# Side chains at the interface of a minibinder and a pyrophosphokinase

The starting design is an 89-residue minibinder that rests its first strand and third helix against its target, 2-amino-4-hydroxy-6-hydroxymethyldihydropteridine pyrophosphokinase from Acuticoccus. Every structure here is predicted, and every binding outcome is inferred from those structures, not measured.

Target sequence: MPCPARAYLALGSNLGDRDALLDGAIARLDAHPDIAVVERSSRHETPALLPEGAPPDWDIPYLNQVISIDTTCAPAVLLAATQQIEADLGRRAAPRWAPRYIDIDILAYGDRVIQAPGIEIPHAGVPSRLFVLAPWAEIAPHWRHPIDGRTVAELLAARST

Starting design: MVEYRLRVLLRVLERSPRARALLRAAEEYARRAERERVARARFRIDAGSDSYVELTLLFPPDAPDEYVVEFFRLKRAFRRAEREERAAQ

This is the structural model for those sequences.
């Protein structure tokens, strides 16, 4: 069995009891035999990202959190596990941009770069999304993007001012 | 320092000889880790609404891989025993 990899996950919810859904996701991740939750950011509330003309009742703020895990899951196995947890917590097919019970995104998996159908690591939104970078910087400010070359702290600073 | 936690429900320990044997193995692993100064270990019983035994390992960043891998082996074994106990109810 190889040494576990450090991965970072973004958790988000803007439907239902958001705190309970984030708690449930973390508990399920930590219960997984091949995953240990290590650190958790605070939870950040941010506006939903909506296109022009979106229904007004979709304008529900997200509650966002970043966690670190150590895992012996391969990246595709980790993705499948996160998708199963999303399904268990009530994720349903929904129109693009509609509110979501829970999203679990793999932000990074060690220093791996993976670009394949259905899996992109580091996550494509990492260089640009404050709702990811701010909580991520609380727990791993020195993590360095393997393509961009900047740390989480540097990426955050570039977006904040 | 990296902190790993493993919780095992008391009802699983009460009902499963395999889980009890695994707890003894976890205790031996924890003692070895402390004796060799690889990690600090703590066992705690939490008597809340879901009573459990919790093993906490606090590893330095340079902990030997064999100890970290063993934590995951124990965790997998406990989760399997827990699943078997749940299915038998």
């Amino acid at each position: 069995m190889p040494c576990p990899a450090r991965a970072y996950l973004a958790l988000g919810s803007n439907l239902g009891d958001r705190d309970a859904l984030l708690d449930g996701a973390i508990a399920r991740l930590d219960a997984h035999p091949d995953i240990a939750v290590v650190e958790r950011s605070s939870r950040h509330e941010t506006p939903a990202l909506l296109p022009e003309g979106a229904p007004p009742d979709w304008d529900i703020p997200y509650l966002n959190q970043v966690i670190s895990i150590d895992t012996t899951c391969a990246p595709a196995v980790l993705l499948a596990a996160t998708q199963q947890i999303e399904a268990d917590l009530g994720r349903r097919a929904a129109p693009r941009w509609a509110p979501r019970y829970i999203d679990i995104d793999i932000l990074a998996y060690g220093d791996r770069v993976i670009q394949a159908p259905g899996i992109e690591i580091p996550h494509a939104g990492v260089p640009s999304r404050l709702f990811v970078l701010a909580p991520w910087a609380e727990i791993a400010p020195h993590w360095r993007h393997p393509i961009d070359g900047r740390t989480v702290a540097e990426l955050l600073a570039a977006r904040s001012t | 320092m990296v902190e790993y936690r493993l919780r095992v429900l008391l009802r699983v320990l009460e009902r499963s000889p395999r889980a009890r044997a695994l707890l003894r193995a976890a205790e031996e692993y924890a003692r070895r880790a402390e004796r060799e100064r690889v990690a600090r270990a703590r066992f705690r019983i939490d008597a809340g609404s879901d009573s459990y035994v919790e093993l906490t390992l606090l590893f330095p960043p340079d902990a030997p891989d064999e100890y970290v891998v063993e934590f995951f082996r124990l965790k997998r074994a406990f989760r399997r025993a827990e699943r078997e106990e749940r299915a038998a109810q």

The binder's strand meets target strand residues A36, V38 and D70. Its helix lies along the target's N-terminal residues and the stretch from D30 to A36. Each mutant is made from, and compared with, the current lead: the best design so far, initially the starting one.

## 1. Y4->F

Q: Binder Y4, in the first strand, packs against target A36 and D70 and hydrogen-bonds to D70. What happens when phenylalanine replaces it?

A: The mutant ranks far worse and cannot be placed reliably on the target. Only the hydroxyl is removed, which suggests that its bond to D70 matters greatly.

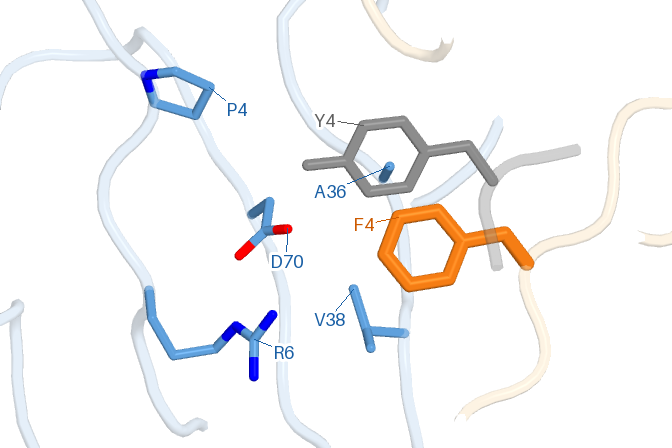
Binder edit Y4->F, with the old side chain in gray, the new one in orange and target residues, including A36 and D70, in blue. In every panel, a dashed line is a polar contact in that particular model; the discussion ignores those that don't recur across predictions.

## 2. R76->E

Q: In the third helix, binder R76 touches target M1, P33 and D34, forming a salt bridge with D34. How does glutamate fare here?

A: It is a predicted loss, and the binding pose becomes uncertain. Reversing the charge probably turns attraction to D34 into repulsion.

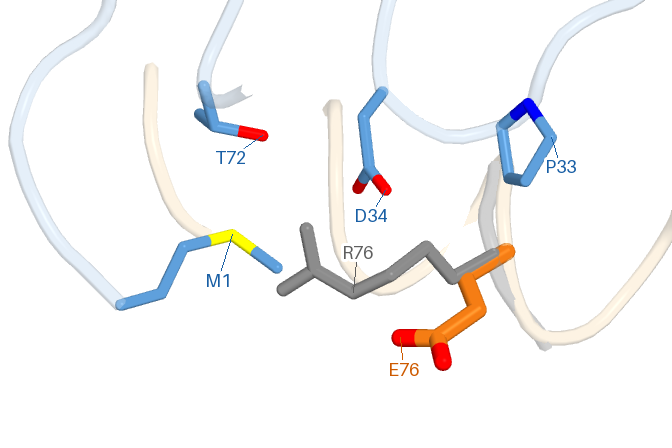
Binder edit R76->E beside target M1, P33, D34 and T72.

## 3. F72->Y

Q: Binder F72 extends from the third helix among target P4, D34, I35, A36, D70 and T72. What does adding a hydroxyl do?

A: Tyrosine is predicted to be very harmful, and no dependable pose emerges. So enclosed a site may offer the hydroxyl neither room nor a well-placed partner.

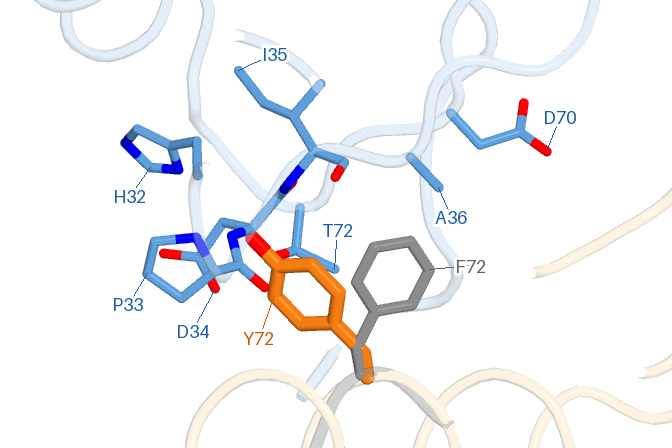
Binder edit F72->Y, overlaid on the current lead's pose, near target D34, I35, A36, D70 and T72.

## 4. R76->L

Q: Suppose binder R76, which pairs with target D34 and lies against M1 and P33, becomes an uncharged leucine. What follows?

A: This mutant ranks worse, with its placement unresolved. Leucine cannot repel D34 as glutamate might, so the missing salt bridge is a likely cause common to both losses.

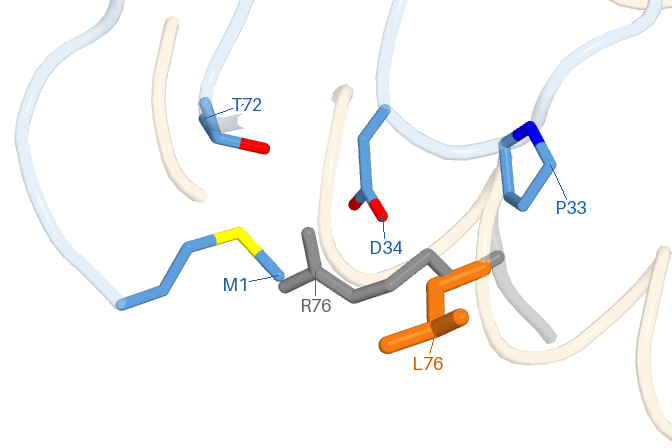
Binder edit R76->L with target M1, P33 and D34.

## 5. Y4->N

Q: Binder Y4 offers a ring to target A36 and a hydrogen bond to D70. How does a small, polar asparagine compare?

A: The predicted loss is large, and the complex has no trustworthy arrangement. Asparagine can donate hydrogen bonds, but it is probably too short to reach where tyrosine does.

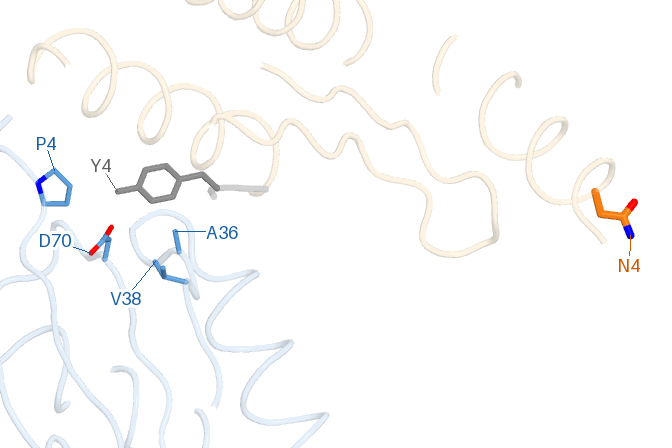
Binder edit Y4->N, superimposed on the current lead's pose, near target A36, V38 and D70.

## 6. S49->R

Q: Binder S49 sits in a loop and makes no lasting contact with the target. What is the effect of a long, positive arginine?

A: The edit is predicted to be neutral and is not kept. Arginine finds no consistent partner either, presumably because the loop is too far from the target.

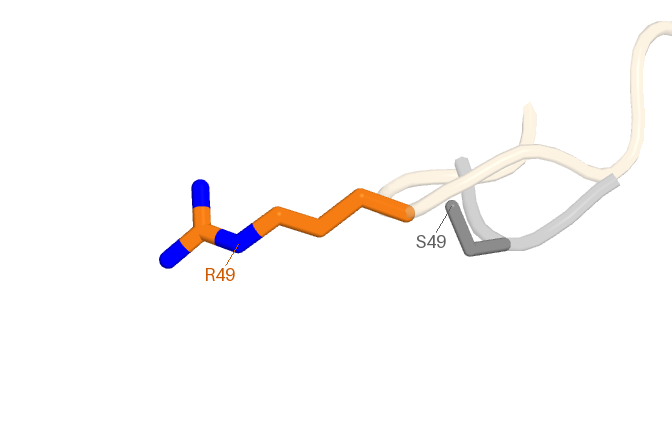
Binder edit S49->R, with no target residue near enough to draw.

## 7. Y4->H

Q: Histidine has both a ring and a hydrogen-bond donor. How does it do in place of binder Y4, against target A36 and D70?

A: It is predicted to be deleterious, though less so than phenylalanine or asparagine. The pose is uncertain, but histidine may partly imitate tyrosine while lacking its reach.

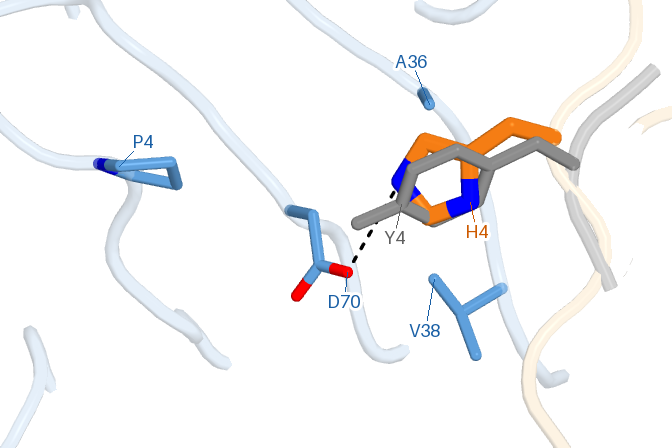
Binder edit Y4->H among target P4, A36, V38 and D70.

## 8. D65->E

Q: Binder D65, in the third helix, rests against target C3. Does lengthening it to glutamate matter?

A: The ranking hardly moves, and the current lead keeps D65. Glutamate still touches C3 and carries the same charge, which likely explains the tolerance.

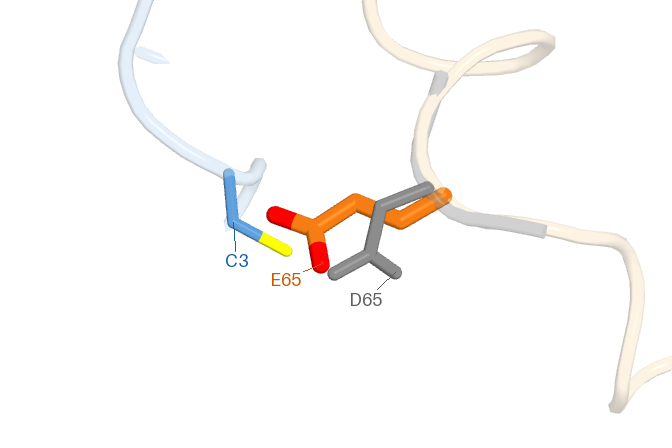
Binder edit D65->E next to target C3.

## 9. Y4->W

Q: What if binder Y4, packed against target A36 and bonded to D70, becomes the larger tryptophan?

A: The result is a large predicted loss, with no clear binding geometry. Tryptophan's bulk and differently placed donor probably cannot reproduce the bond to D70.

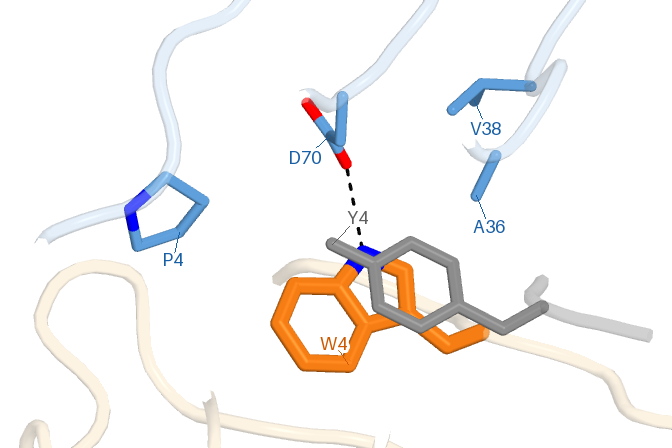
Binder edit Y4->W facing target A36, V38 and D70.

## 10. K75->M

Q: From the third helix, binder K75 hydrogen-bonds to the backbone of target D30 and I35 and leans on P33. What comes of swapping it for methionine?

A: The mutant ranks far worse, and its position on the target is in doubt. Methionine is similarly long and flexible but cannot donate bonds to backbone oxygens, so lysine's charged tip appears to be what counts.

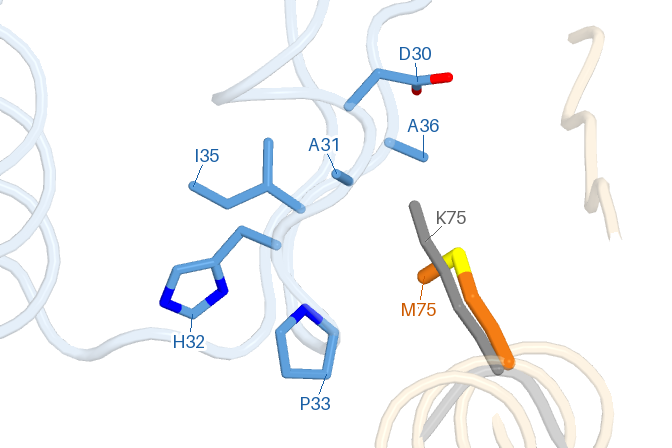
Binder edit K75->M, laid over the current lead's pose, with target D30, H32, P33 and I35.

## 11. V68->L

Q: Binder V68, in the third helix, contacts target P4. How does the slightly larger leucine fare?

A: It ranks better, and this mutant becomes the current lead. L68 still contacts P4. It may cover the nonpolar proline ring more fully, and leucine generally suits helices better than valine does.

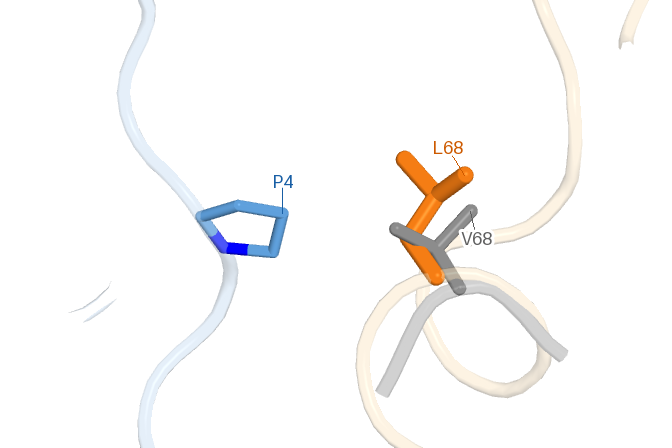
Binder edit V68->L against target P4.

## 12. R76->E

Q: With L68 in the binder, its R76 still touches target M1 and P33 and pairs with D34. What does glutamate do in this setting?

A: Here it is predicted to be strongly deleterious. E76 retains contact with P33 but loses M1 and the salt bridge, consistent with D34 favoring a positive neighbor.

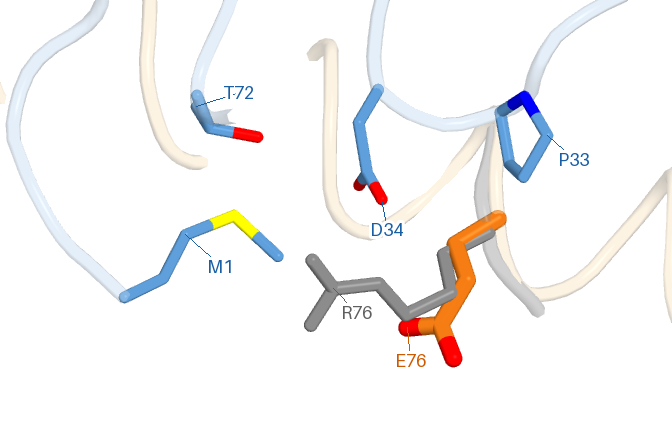
Binder edit R76->E near target M1, P33 and D34.

## 13. R79->G

Q: Binder R79, further along the third helix, hydrogen-bonds to the backbone of target A31 and lies against P33. What happens when glycine removes the side chain?

A: The edit is predicted to be harmless, but is not adopted. G79 has no persistent target contact, while binder R5 gains a salt bridge to target D30 that may compensate.

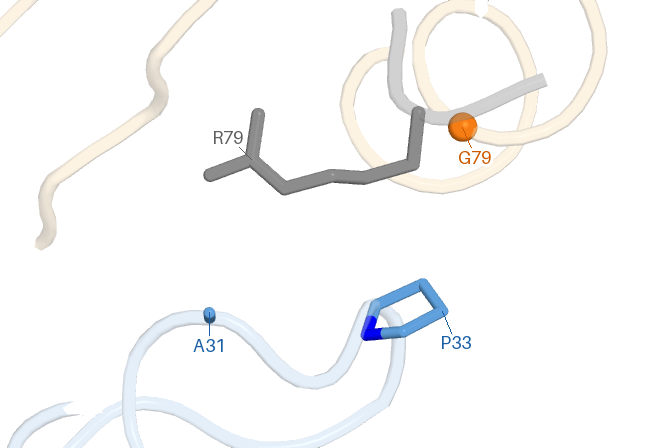
Binder edit R79->G beside target A31 and P33.

## 14. R79->P

Q: How does a rigid proline compare with binder R79 and its contacts to target A31 and P33?

A: They rank about the same, so the current lead stands. P79 only grazes P33, while binder R5 pairs with target D30 and binder R76 hydrogen-bonds to target T72. Proline usually strains a helix, but these additions may offset the cost.

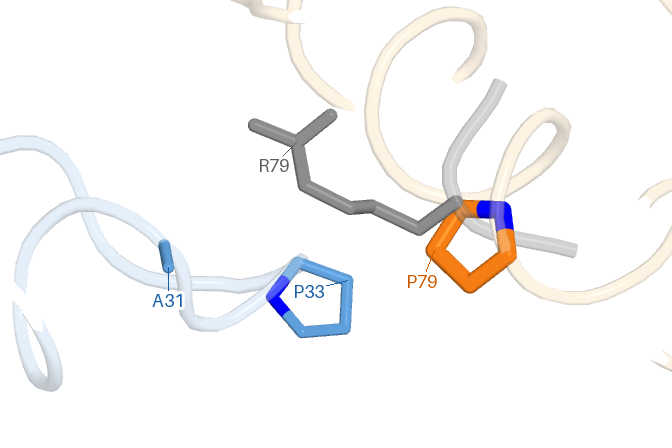
Binder edit R79->P with target A31 and P33.

## 15. V69->L

Q: Binder V69, in the third helix, touches target M1 and C3 in the current lead. What does leucine bring here?

A: There is no clear predicted gain or loss, and V69 stays. L69 meets target C3 and P4, while both it and binder R76 lose touch with M1. The packing seems to shift without improving.

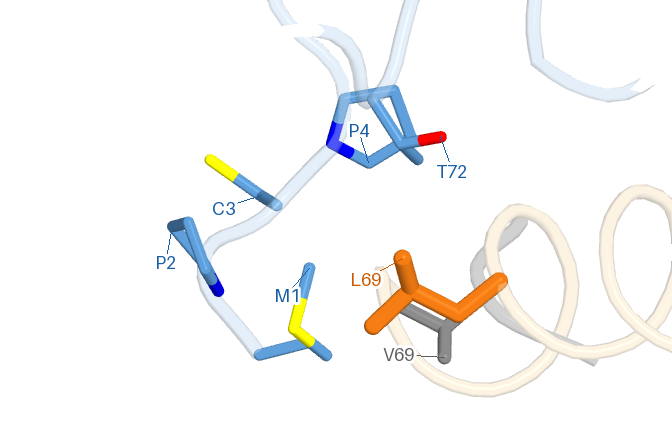
Binder edit V69->L near target M1, C3 and P4.

## 16. V2->R

Q: Binder V2, in the first strand, sits against target V38. What follows from putting arginine there?

A: The edit is predicted to be beneficial and joins L68 in the current lead. R2 keeps the V38 contact and forms a salt bridge with target D70, while binder R5 gains one with target D30. These attractions probably outweigh the nearness of R2 to the target's positive R6.

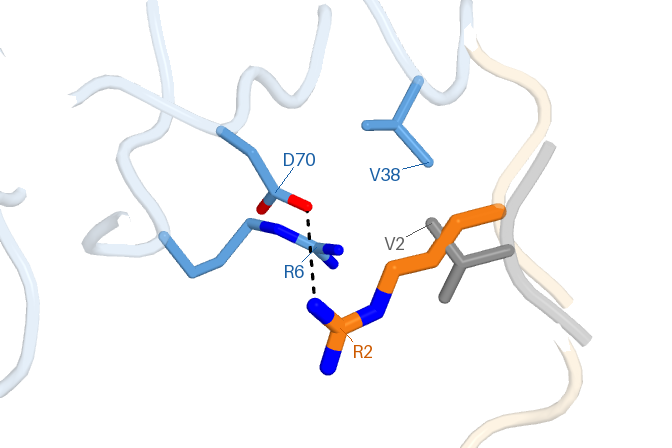
Binder edit V2->R among target R6, V38 and D70.

## 17. R79->H

Q: Binder R79 still bonds to the backbone of target A31 and rests on P33. How does histidine do?

A: It brings a predicted gain and is carried forward with R2 and L68. H79 keeps the P33 contact but gives up the hydrogen bond. The contacts alone do not explain the gain, though a flat ring may sit well against proline.

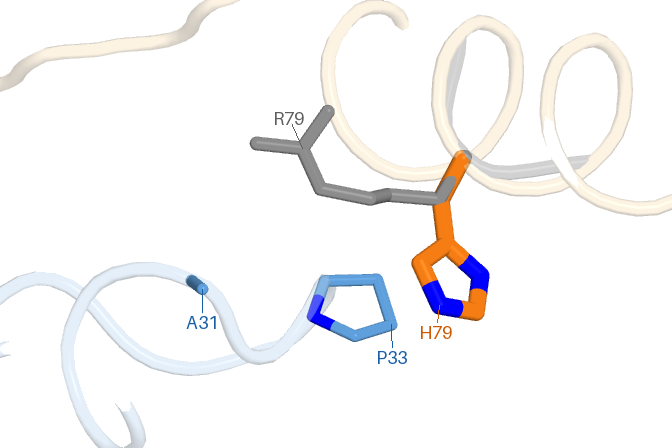
Binder edit R79->H next to target A31 and P33.

## 18. Y4->N

Q: Binder Y4 still contacts target A36 and bonds to D70, which now also pairs with binder R2. What does asparagine at position 4 do here?

A: The mutant ranks far worse and is set aside. N4 merely brushes target A36, V37, V38 and D70, without the hydrogen bond. Binder R5 loses its bond to the backbone of target V37, and binder D65 and V69 leave target C3. Binder V69 and R76 pick up target P4 and P33, respectively. Such widespread changes suggest that tyrosine helps position the whole binder.

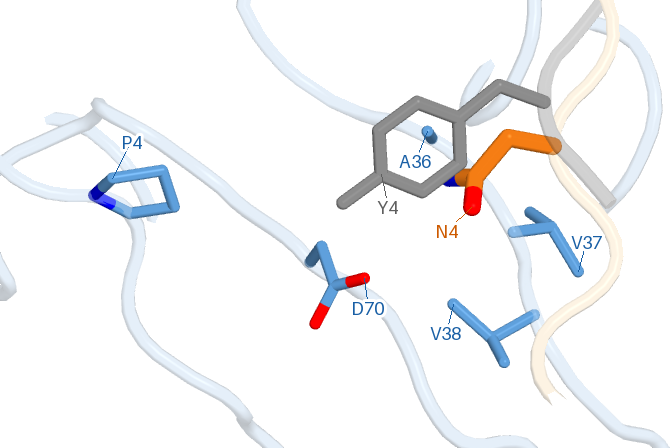
Binder edit Y4->N with target A36, V37, V38 and D70.

## The final design and what the target favors

The best design carries V2->R, V68->L and R79->H. It ranks far better than the start, and its interface is predicted with confidence.

Final design: MREYRLRVLLRVLERSPRARALLRAAEEYARRAERERVARARFRIDAGSDSYVELTLLFPPDAPDEYLVEFFRLKRAFHRAEREERAAQ

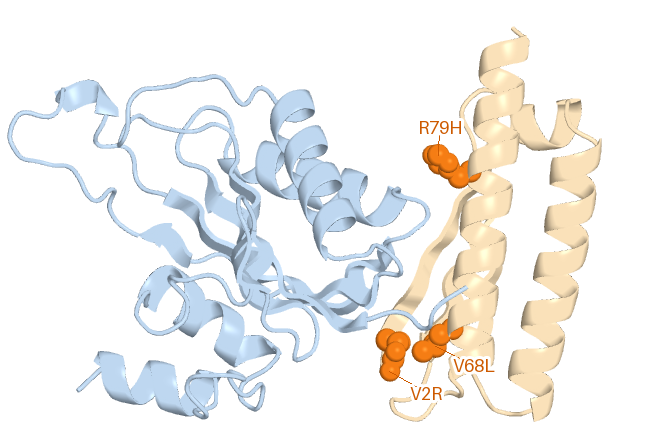
The whole final complex, with the target in pale blue, the binder in pale orange and side chains that differ from the start as orange spheres.

The predictions favor an interface carried by binder Y4, F72, K75 and R76. Tyrosine at 4 supplies a hydroxyl that reaches target D70, and phenylalanine at 72 fits among target P4, I35, A36 and their neighbors. Lysine at 75 donates hydrogen bonds to the target backbone at D30, H32 and I35, while arginine at 76 pairs with target D34.

Around this core, they favor arginine at binder position 2 for target D70, leucine at 68 for target P4 and histidine at 79 for target P33. Binder positions 49, 65 and 69 appear indifferent to the edits tried, and 79 tolerates very different residues. The changes predicted to weaken binding, and so best avoided, are removing or relocating the donor at 4, adding a hydroxyl at 72, and giving up the positive tip at 75 or 76.